Q: How does an antibody grip a site where hydrophobic side chains and exposed loop backbone lie among charges of both signs? The target is bacterial PurS, a subunit of phosphoribosylformylglycinamidine synthase.

Target: MKAYVYVSLKKSVLDPQGKTIHGALNKMGYKGLADVRQGKYFEIQLDGLNHDQAKAEVERAAKEVLTNPVIEEYRYSIEE

Starting antibody Fv: VH: QITLKESGPTLVKPTQTLTLTCTFSGFSLVLDNDLDSWIRQPPGKALEWLASILKDGIENYNPSLKSRLTVTKDTSKNQVVLTMTNMDPVDTATYYCARQTARGIEYWGQGTLVTVSS VL: DIQMTQSPSSLSTSVGDRVTITCRASQDIDDYLAWYQQKPGKAPKLLIYDASKLHSGVASRFSGSGSGTDFTFTISSLQPEDVATYFCQQLDSLPLTFGQGTKLEIK

The predicted pose of the binder on its target:
Amino acid sequence: MKAYVYVSLKKSVLDPQGKTIHGALNKMGYKGLADVRQGKYFEIQLDGLNHDQAKAEVERAAKEVLTNPVIEEYRYSIEE
Amino acid sequence: QITLKESGPTLVKPTQTLTLTCTFSGFSLVLDNDLDSWIRQPPGKALEWLASILKDGIENYNPSLKSRLTVTKDTSKNQVVLTMTNMDPVDTATYYCARQTARGIEYWGQGTLVTVSS
Amino acid sequence: DIQMTQSPSSLSTSVGDRVTITCRASQDIDDYLAWYQQKPGKAPKLLIYDASKLHSGVASRFSGSGSGTDFTFTISSLQPEDVATYFCQQLDSLPLTFGQGTKLEIK
Repeated sequence: MKAYVYVSLKKSVLDPQGKTIHGALNKMGYKGLADVRQGKYFEIQLDGLNHDQAKAEVERAAKEVLTNPVIEEYRYSIEE
Repeated sequence: QITLKESGPTLVKPTQTLTLTCTFSGFSLVLDNDLDSWIRQPPGKALEWLASILKDGIENYNPSLKSRLTVTKDTSKNQVVLTMTNMDPVDTATYYCARQTARGIEYWGQGTLVTVSS
Repeated sequence: DIQMTQSPSSLSTSVGDRVTITCRASQDIDDYLAWYQQKPGKAPKLLIYDASKLHSGVASRFSGSGSGTDFTFTISSLQPEDVATYFCQQLDSLPLTFGQGTKLEIK
């Protein structure tokens, strides 16, 4: 069983790399790209948990460790 | 175990620029989303956030003070530096450096009282 | 900006009493709220995170509850070493904002 936790900066937080990439894409001629923001994700291998237990542990890890809520937001999925 | 320590002047005259340094020592896990912050507390008043800097150097400032503040990080020295321009007697406060995690501000320096007077 | 309003501003009570302090956020912050203890001349200490979870090494007489906009901090049985100022902090967004504090004293 595998989980993915996707973490991105909140819209109110400046993302300098995203802005640099957006500027570069505009200069290269890509059109209609209104904004670019970078994020990250974590792949988590789960062992010895049923689906409800896995959901609870992934949510707890995401909320308490992987995502700093003042600057970031998260979503997650569980596969299997 | 991590220790944070503020250093810099304790007395500053009006209009001068304040420079404070936070030195981190000891062992700790530092995540790329930990915020290293400067927070001040005027005598008998609430804490006020000044600025934060992320591990990768992204800076965040209190909008009401942004024109007066600069925060920088020197990873080779384990230091975070705050510069605040045009100091005024109303800026008299205890200045803390702090590390905020997803759970809150888990690590605080001892604080340094900065007095602004003629 | 999220304003944090705390009450009461001061409280004087006896050892062994139950202490209740409240904090209200100007908008919904889910459970993204922390409580701190600050003794005179010292830096704050984190007691409660995510509105109700006890931080490592914190005595079990301290507790927190609430979500959304209304939050409560409780000391089940006041001890002499609990004389301090207590304040909340929202962790929903920047700018970081704090309650003005509740000064707790013993009669």

A: It has to cover the greasy surface while giving polar groups partners. All structures here are predicted, and every effect is computed from them rather than measured. Initially, VH and VL leucines cover target V70 and I71, while VL charges pair with target K63 and E64. Numbering is sequential along each chain, and residues without a VH or VL label are the target's.

Q: What does VH L35V+T101N with VL Y32Q do?

A: It ranks far lower. VH L35 lies against I71 and VL Y32 against K63 and P69, so smaller replacements may leave gaps, but the variant cannot be placed reliably.

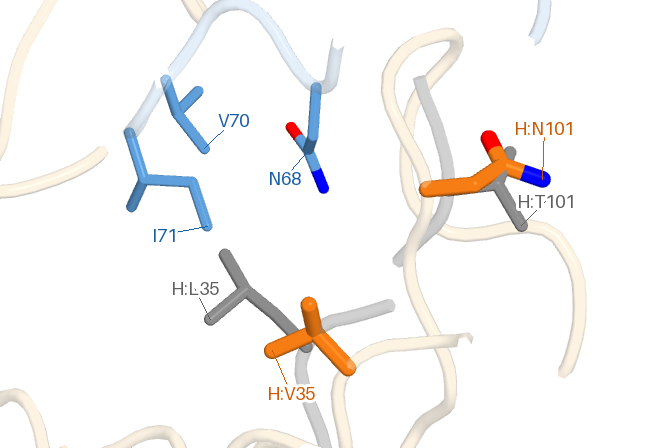
VH L35V+T101N overlaid on the parent pose near N68, V70 and I71, with old side chains gray, new ones orange and target residues blue. Only one of the repeated predictions is pictured each time, with dashes for its possible hydrogen bonds; some don't hold up in repeat predictions, and the text doesn't count them.

Q: And VH I58Q+N60F with VL S93G?

A: Predicted affinity is much higher, and this becomes the parent sequence. In CDR-H2, VH Q58 keeps the P16 contact and adds a hydrogen bond to the L14 backbone, which isoleucine's side chain cannot make. VH F60 covers hydrophobic V13 and I71, where asparagine only grazed V13. VL G93 makes little contact, but neighbouring VL D92 gains a salt bridge to K10. Any of these may contribute.

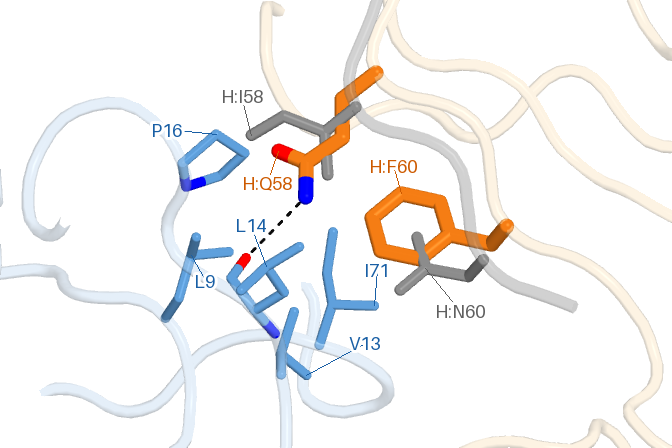
VH I58Q+N60F with V13, L14, P16 and I71.

Q: What about VH Q100N+R103Y with VL L91M?

A: This is predicted to weaken binding greatly. In the parent, VH R103 hydrogen-bonds to the E64 backbone and VL L91 holds V70. Both contacts may suffer, though no dependable pose shows it.

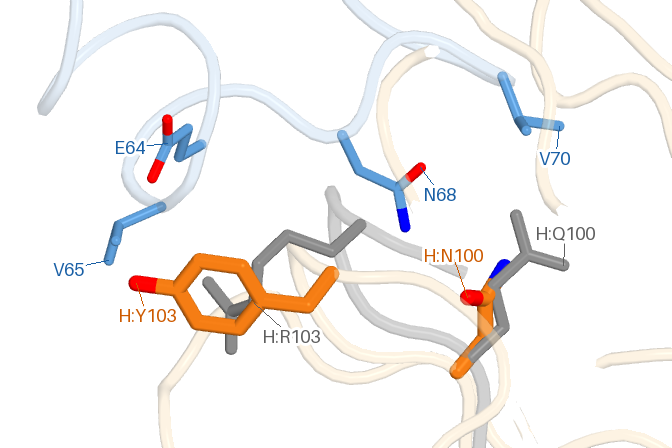
VH Q100N+R103Y overlaid on the parent pose near E64, N68 and V70.

Q: How does VH L35F with VL K53S+D92N fare?

A: It ranks far lower. The phenylalanine adds contact with N68, but the neutral VL replacements remove salt bridges to E64 and K10, and VH R103 lets go of E64. Those losses plausibly outweigh the extra packing.

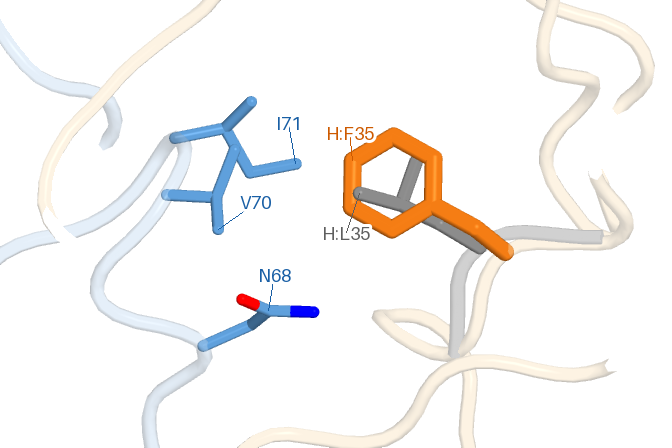
VH L35F with N68, V70 and I71.

Q: What comes of VH Q58I+F60N with VL D30K?

A: It is expected to hurt. The two reversions give up the L14 hydrogen bond and the aromatic cover over V13 and I71, probably explaining the drop. VL position 30 has no lasting contact either way.

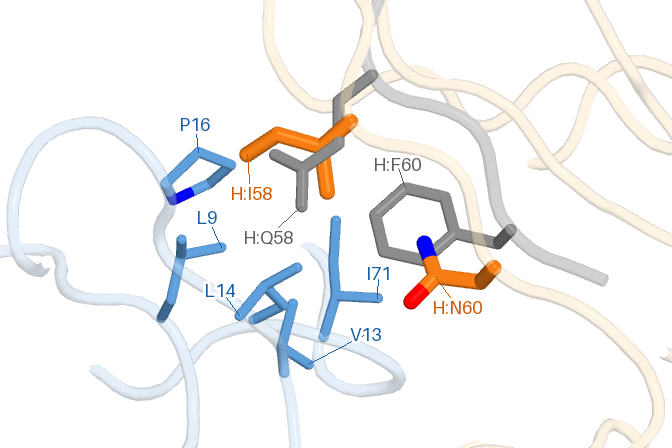
VH Q58I+F60N with V13, L14, P16 and I71.

Q: And VH L31S+L35G, in CDR-H1?

A: Predicted affinity is much lower. VH L31 only brushes V65, but glycine removes the VH L35 side chain resting on V70 and I71. That may be why the antibody sits differently.

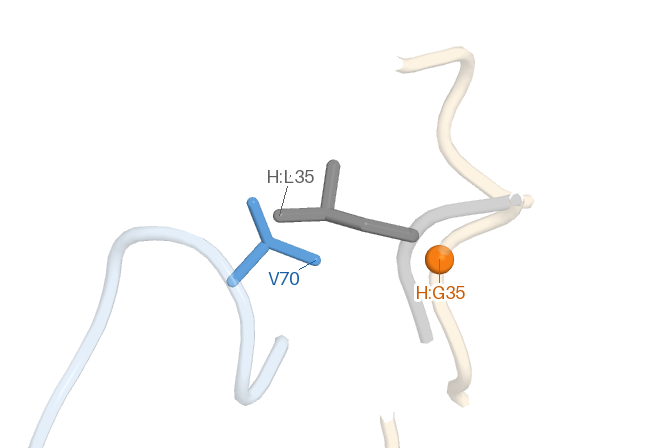
VH L35G near V70, with the parent overlaid on the new pose.

Q: What does VH Q58M+R103H with VL G93M do?

A: It ranks far lower. VH M58 trades L14 and P16 for L9, while VL M93 adds little. The shorter histidine hardly reaches E64, and framework residue VL Y49 loses that glutamate too.

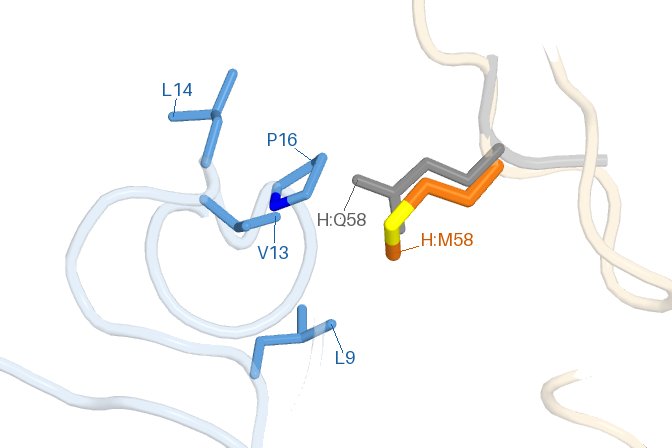
VH Q58M with L9, L14 and P16.

Q: How about VH R103Y with VL L91I?

A: The pair is predicted to weaken binding. Tyrosine still leans on E64 but loses arginine's hydrogen bond. Isoleucine, branched nearer the backbone, loses leucine's packing and backbone bond with V70, suggesting that shape matters alongside hydrophobicity.

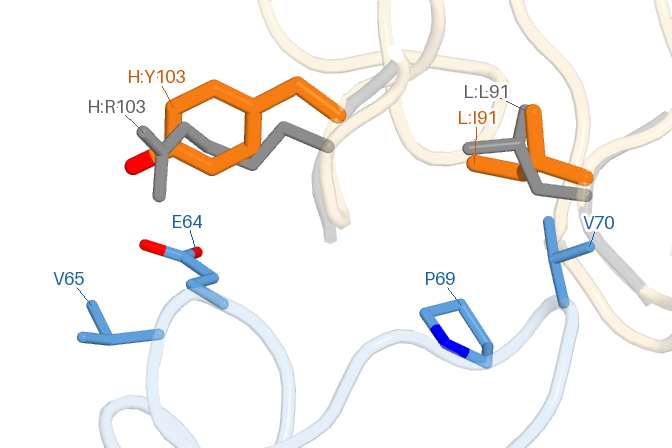
VH R103Y and VL L91I with E64, P69 and V70.

Q: And VH Q58I+F60N+T101I?

A: It is expected to hurt badly. No reliable pose emerges. The same reversions cost less alongside VL D30K, which casts suspicion on VH T101I, although the threonine's faint contact with N68 does not explain why.

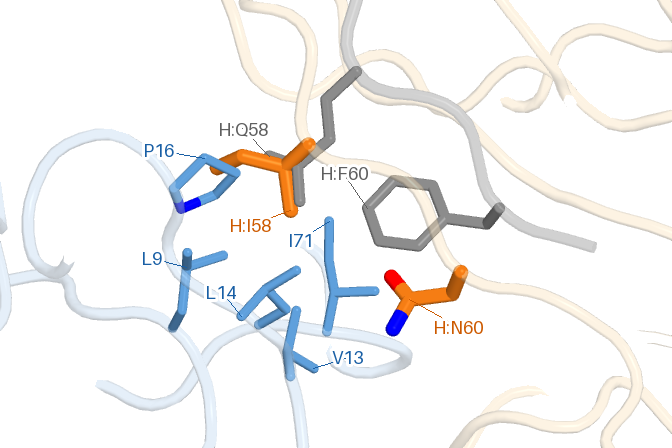
VH Q58I+F60N with V13, L14, P16 and I71.

Q: What happens with VH F60R and VL G93Y?

A: The variant ranks lower. Arginine bonds to the L14 backbone but gives up packing against V13 and I71, while VH Q58 loses L14 and P16. A charged group seems a poor trade for the ring, and VL Y93 only skims the target.

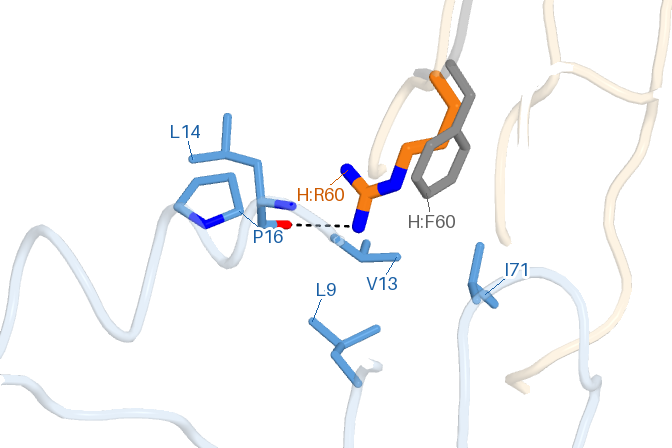
VH F60R with V13, L14, P16 and I71.

Q: What about VH L35N+F60L with VL Y32F?

A: Predicted affinity is far lower. Polar asparagine replaces a leucine touching V70 and I71, a likely mismatch. Without a trustworthy pose, the smaller VH L60 and the lost VL hydroxyl remain suspects too.

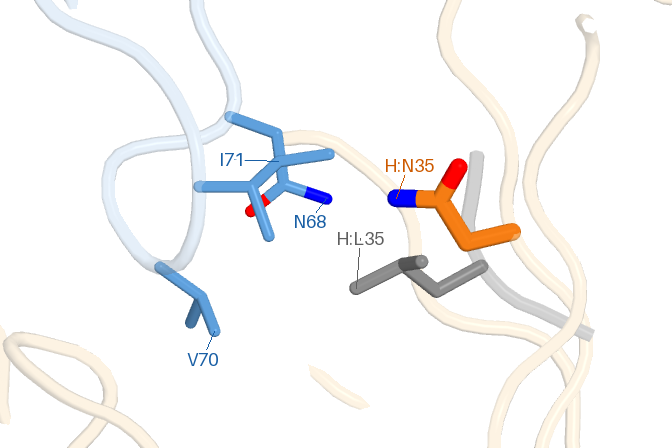
VH L35N overlaid on the parent pose near V70 and I71.

Q: And VH N33W+A102T with VL L94Y?

A: This is predicted to weaken binding sharply. VH N33 hydrogen-bonds with L66, N68 and E72, a network tryptophan is unlikely to reproduce. All three replacements add bulk at contact positions, but the pose is uncertain, so crowding is conjecture.

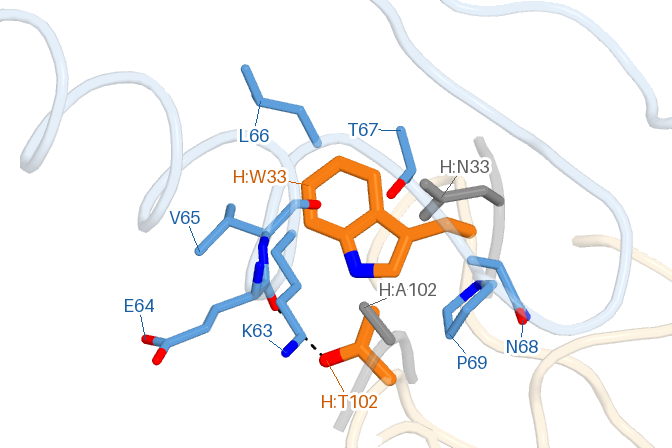
VH N33W+A102T with E64, V65, L66 and N68.

Q: How does VH A102F with VL D92W compare?

A: It ranks far lower. Alanine touches E64 and V65, whereas phenylalanine keeps only E64, and VH R103 and VL Y49 lose their hydrogen bonds there. The ring may crowd CDR-H3. Tryptophan also forfeits the K10 salt bridge.

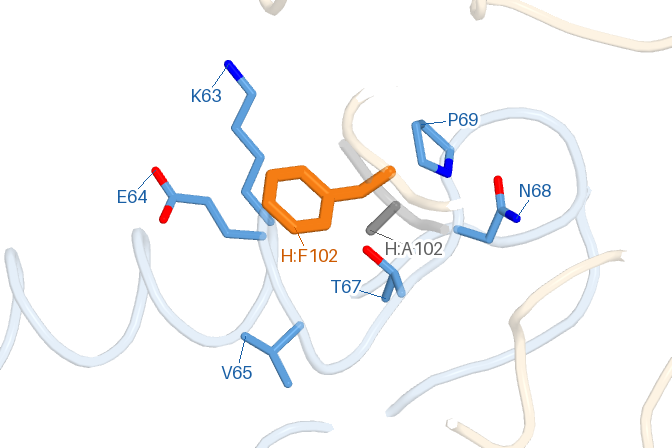
VH A102F with E64, V65 and N68.

Q: What of VH N33Q+R103S?

A: It is expected to hurt greatly. Glutamine, one carbon longer, contacts E64, V65 and T67 instead of asparagine's partners, and serine loses arginine's hold on E64. The antibody shifts, suggesting that reach matters at one or both positions.

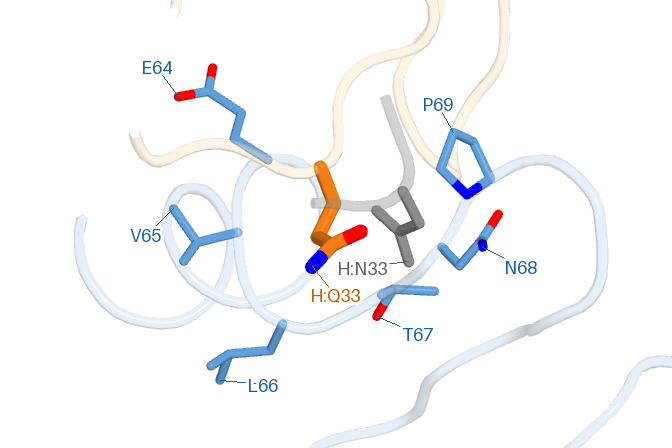
VH N33Q near E64, V65 and T67, with the parent overlaid on the new pose.

Q: And VH Q58I with VL K53R?

A: Predicted affinity is about unchanged. Isoleucine keeps P16 but loses the L14 bond. Arginine preserves the E64 salt bridge and touches target R60, a like charge. Unless the effects cancel, the L14 bond is worth little, hinting that VH F60 matters more than VH Q58.

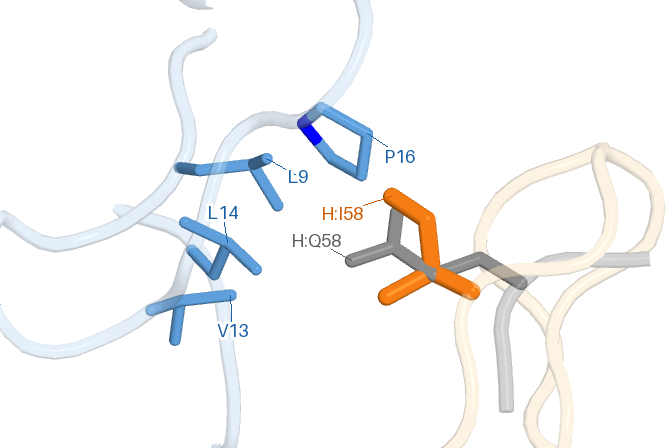
VH Q58I with L14 and P16.

Q: What does VH L31S+Q100L do?

A: It ranks about level. Serine gives up a marginal V65 contact, and leucine settles against V70, which glutamine only grazed. This tolerance points to VH L35G as the likelier cause of the drop with VH L31S+L35G.

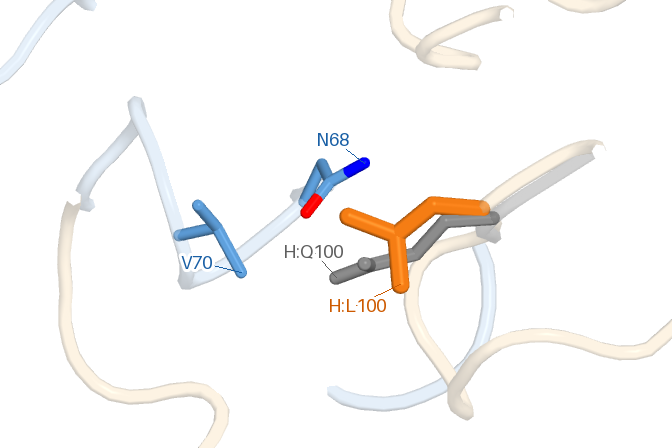
VH Q100L with N68 and V70.

Q: How about VH D56S+A102P?

A: It is predicted to strengthen binding and becomes the parent sequence. Proline keeps alanine's E64 and V65 contacts and adds T67 and N68. New hydrogen bonds join VH N33 to the V65 backbone and VH Q100 to N68. The compact ring may fill space and stiffen CDR-H3, though VH D56S, without steady target contact, could contribute indirectly.

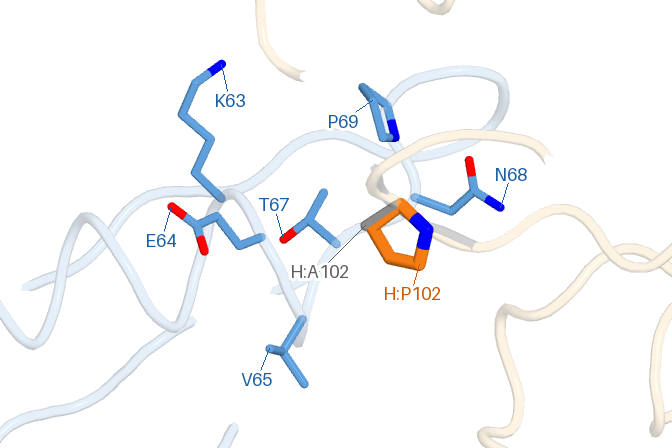
VH A102P with E64, V65, T67 and N68.

Q: And VH L29I with VL K53R?

A: It is expected to make little difference, so the parent sequence stays. VH position 29 makes no lasting contact. Arginine again keeps the E64 salt bridge, its packing against target R60 perhaps offset by repulsion.

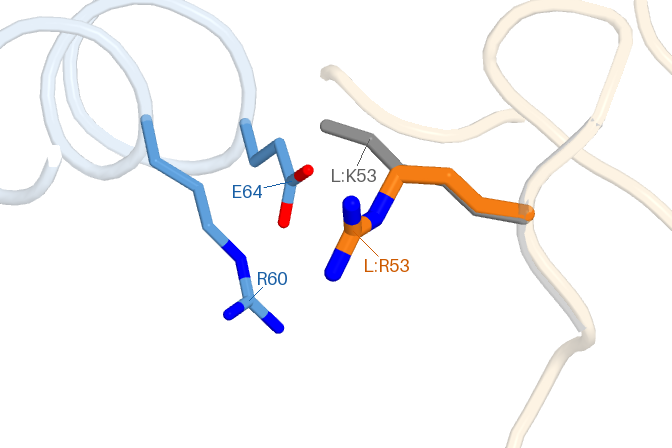
VL K53R with target R60 and E64.

Q: Which design ranks highest overall?

A: The one carrying VH D56S+I58Q+N60F+A102P and VL S93G, which ranks far above the start and has a confidently predicted interface.

Final sequence: VH: QITLKESGPTLVKPTQTLTLTCTFSGFSLVLDNDLDSWIRQPPGKALEWLASILKSGQEFYNPSLKSRLTVTKDTSKNQVVLTMTNMDPVDTATYYCARQTPRGIEYWGQGTLVTVSS VL: DIQMTQSPSSLSTSVGDRVTITCRASQDIDDYLAWYQQKPGKAPKLLIYDASKLHSGVASRFSGSGSGTDFTFTISSLQPEDVATYFCQQLDGLPLTFGQGTKLEIK

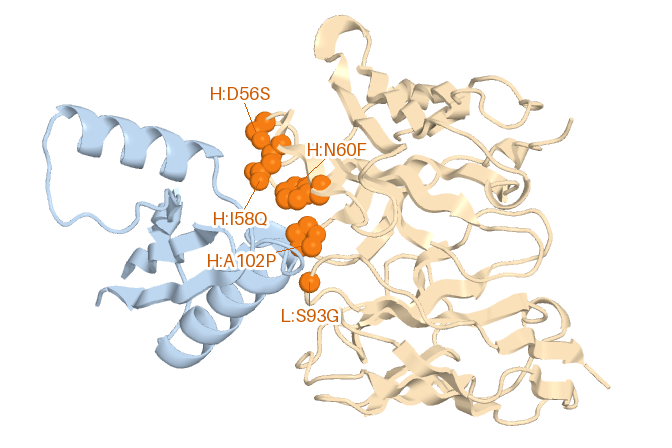
The final complex, with the target pale blue, the binder pale orange and changed side chains as orange spheres.

Q: What does this target want from a binder?

A: The predictions favor hydrophobic cover over V13, V70 and I71, from an aromatic ring at VH 60 and leucines at VH 35 and 54 and VL 91, 94 and 96. Around E64 to N68, they favor a short amide at VH 33, compact proline at VH 102 and arginine at VH 103, with VL Y49 and Y32 against E64 and P69. Complementary charges complete the site: VL D31 and D50 for K63, VL D92 for K10, and lysine or arginine at VL 53 for E64.

Because replacements come in groups, individual roles remain inferences. Still, the predictions argue against small or polar residues at VH 35, large aromatics at VH 33 or 102, replacing VH R103, and removing the salt bridges to K10 and E64.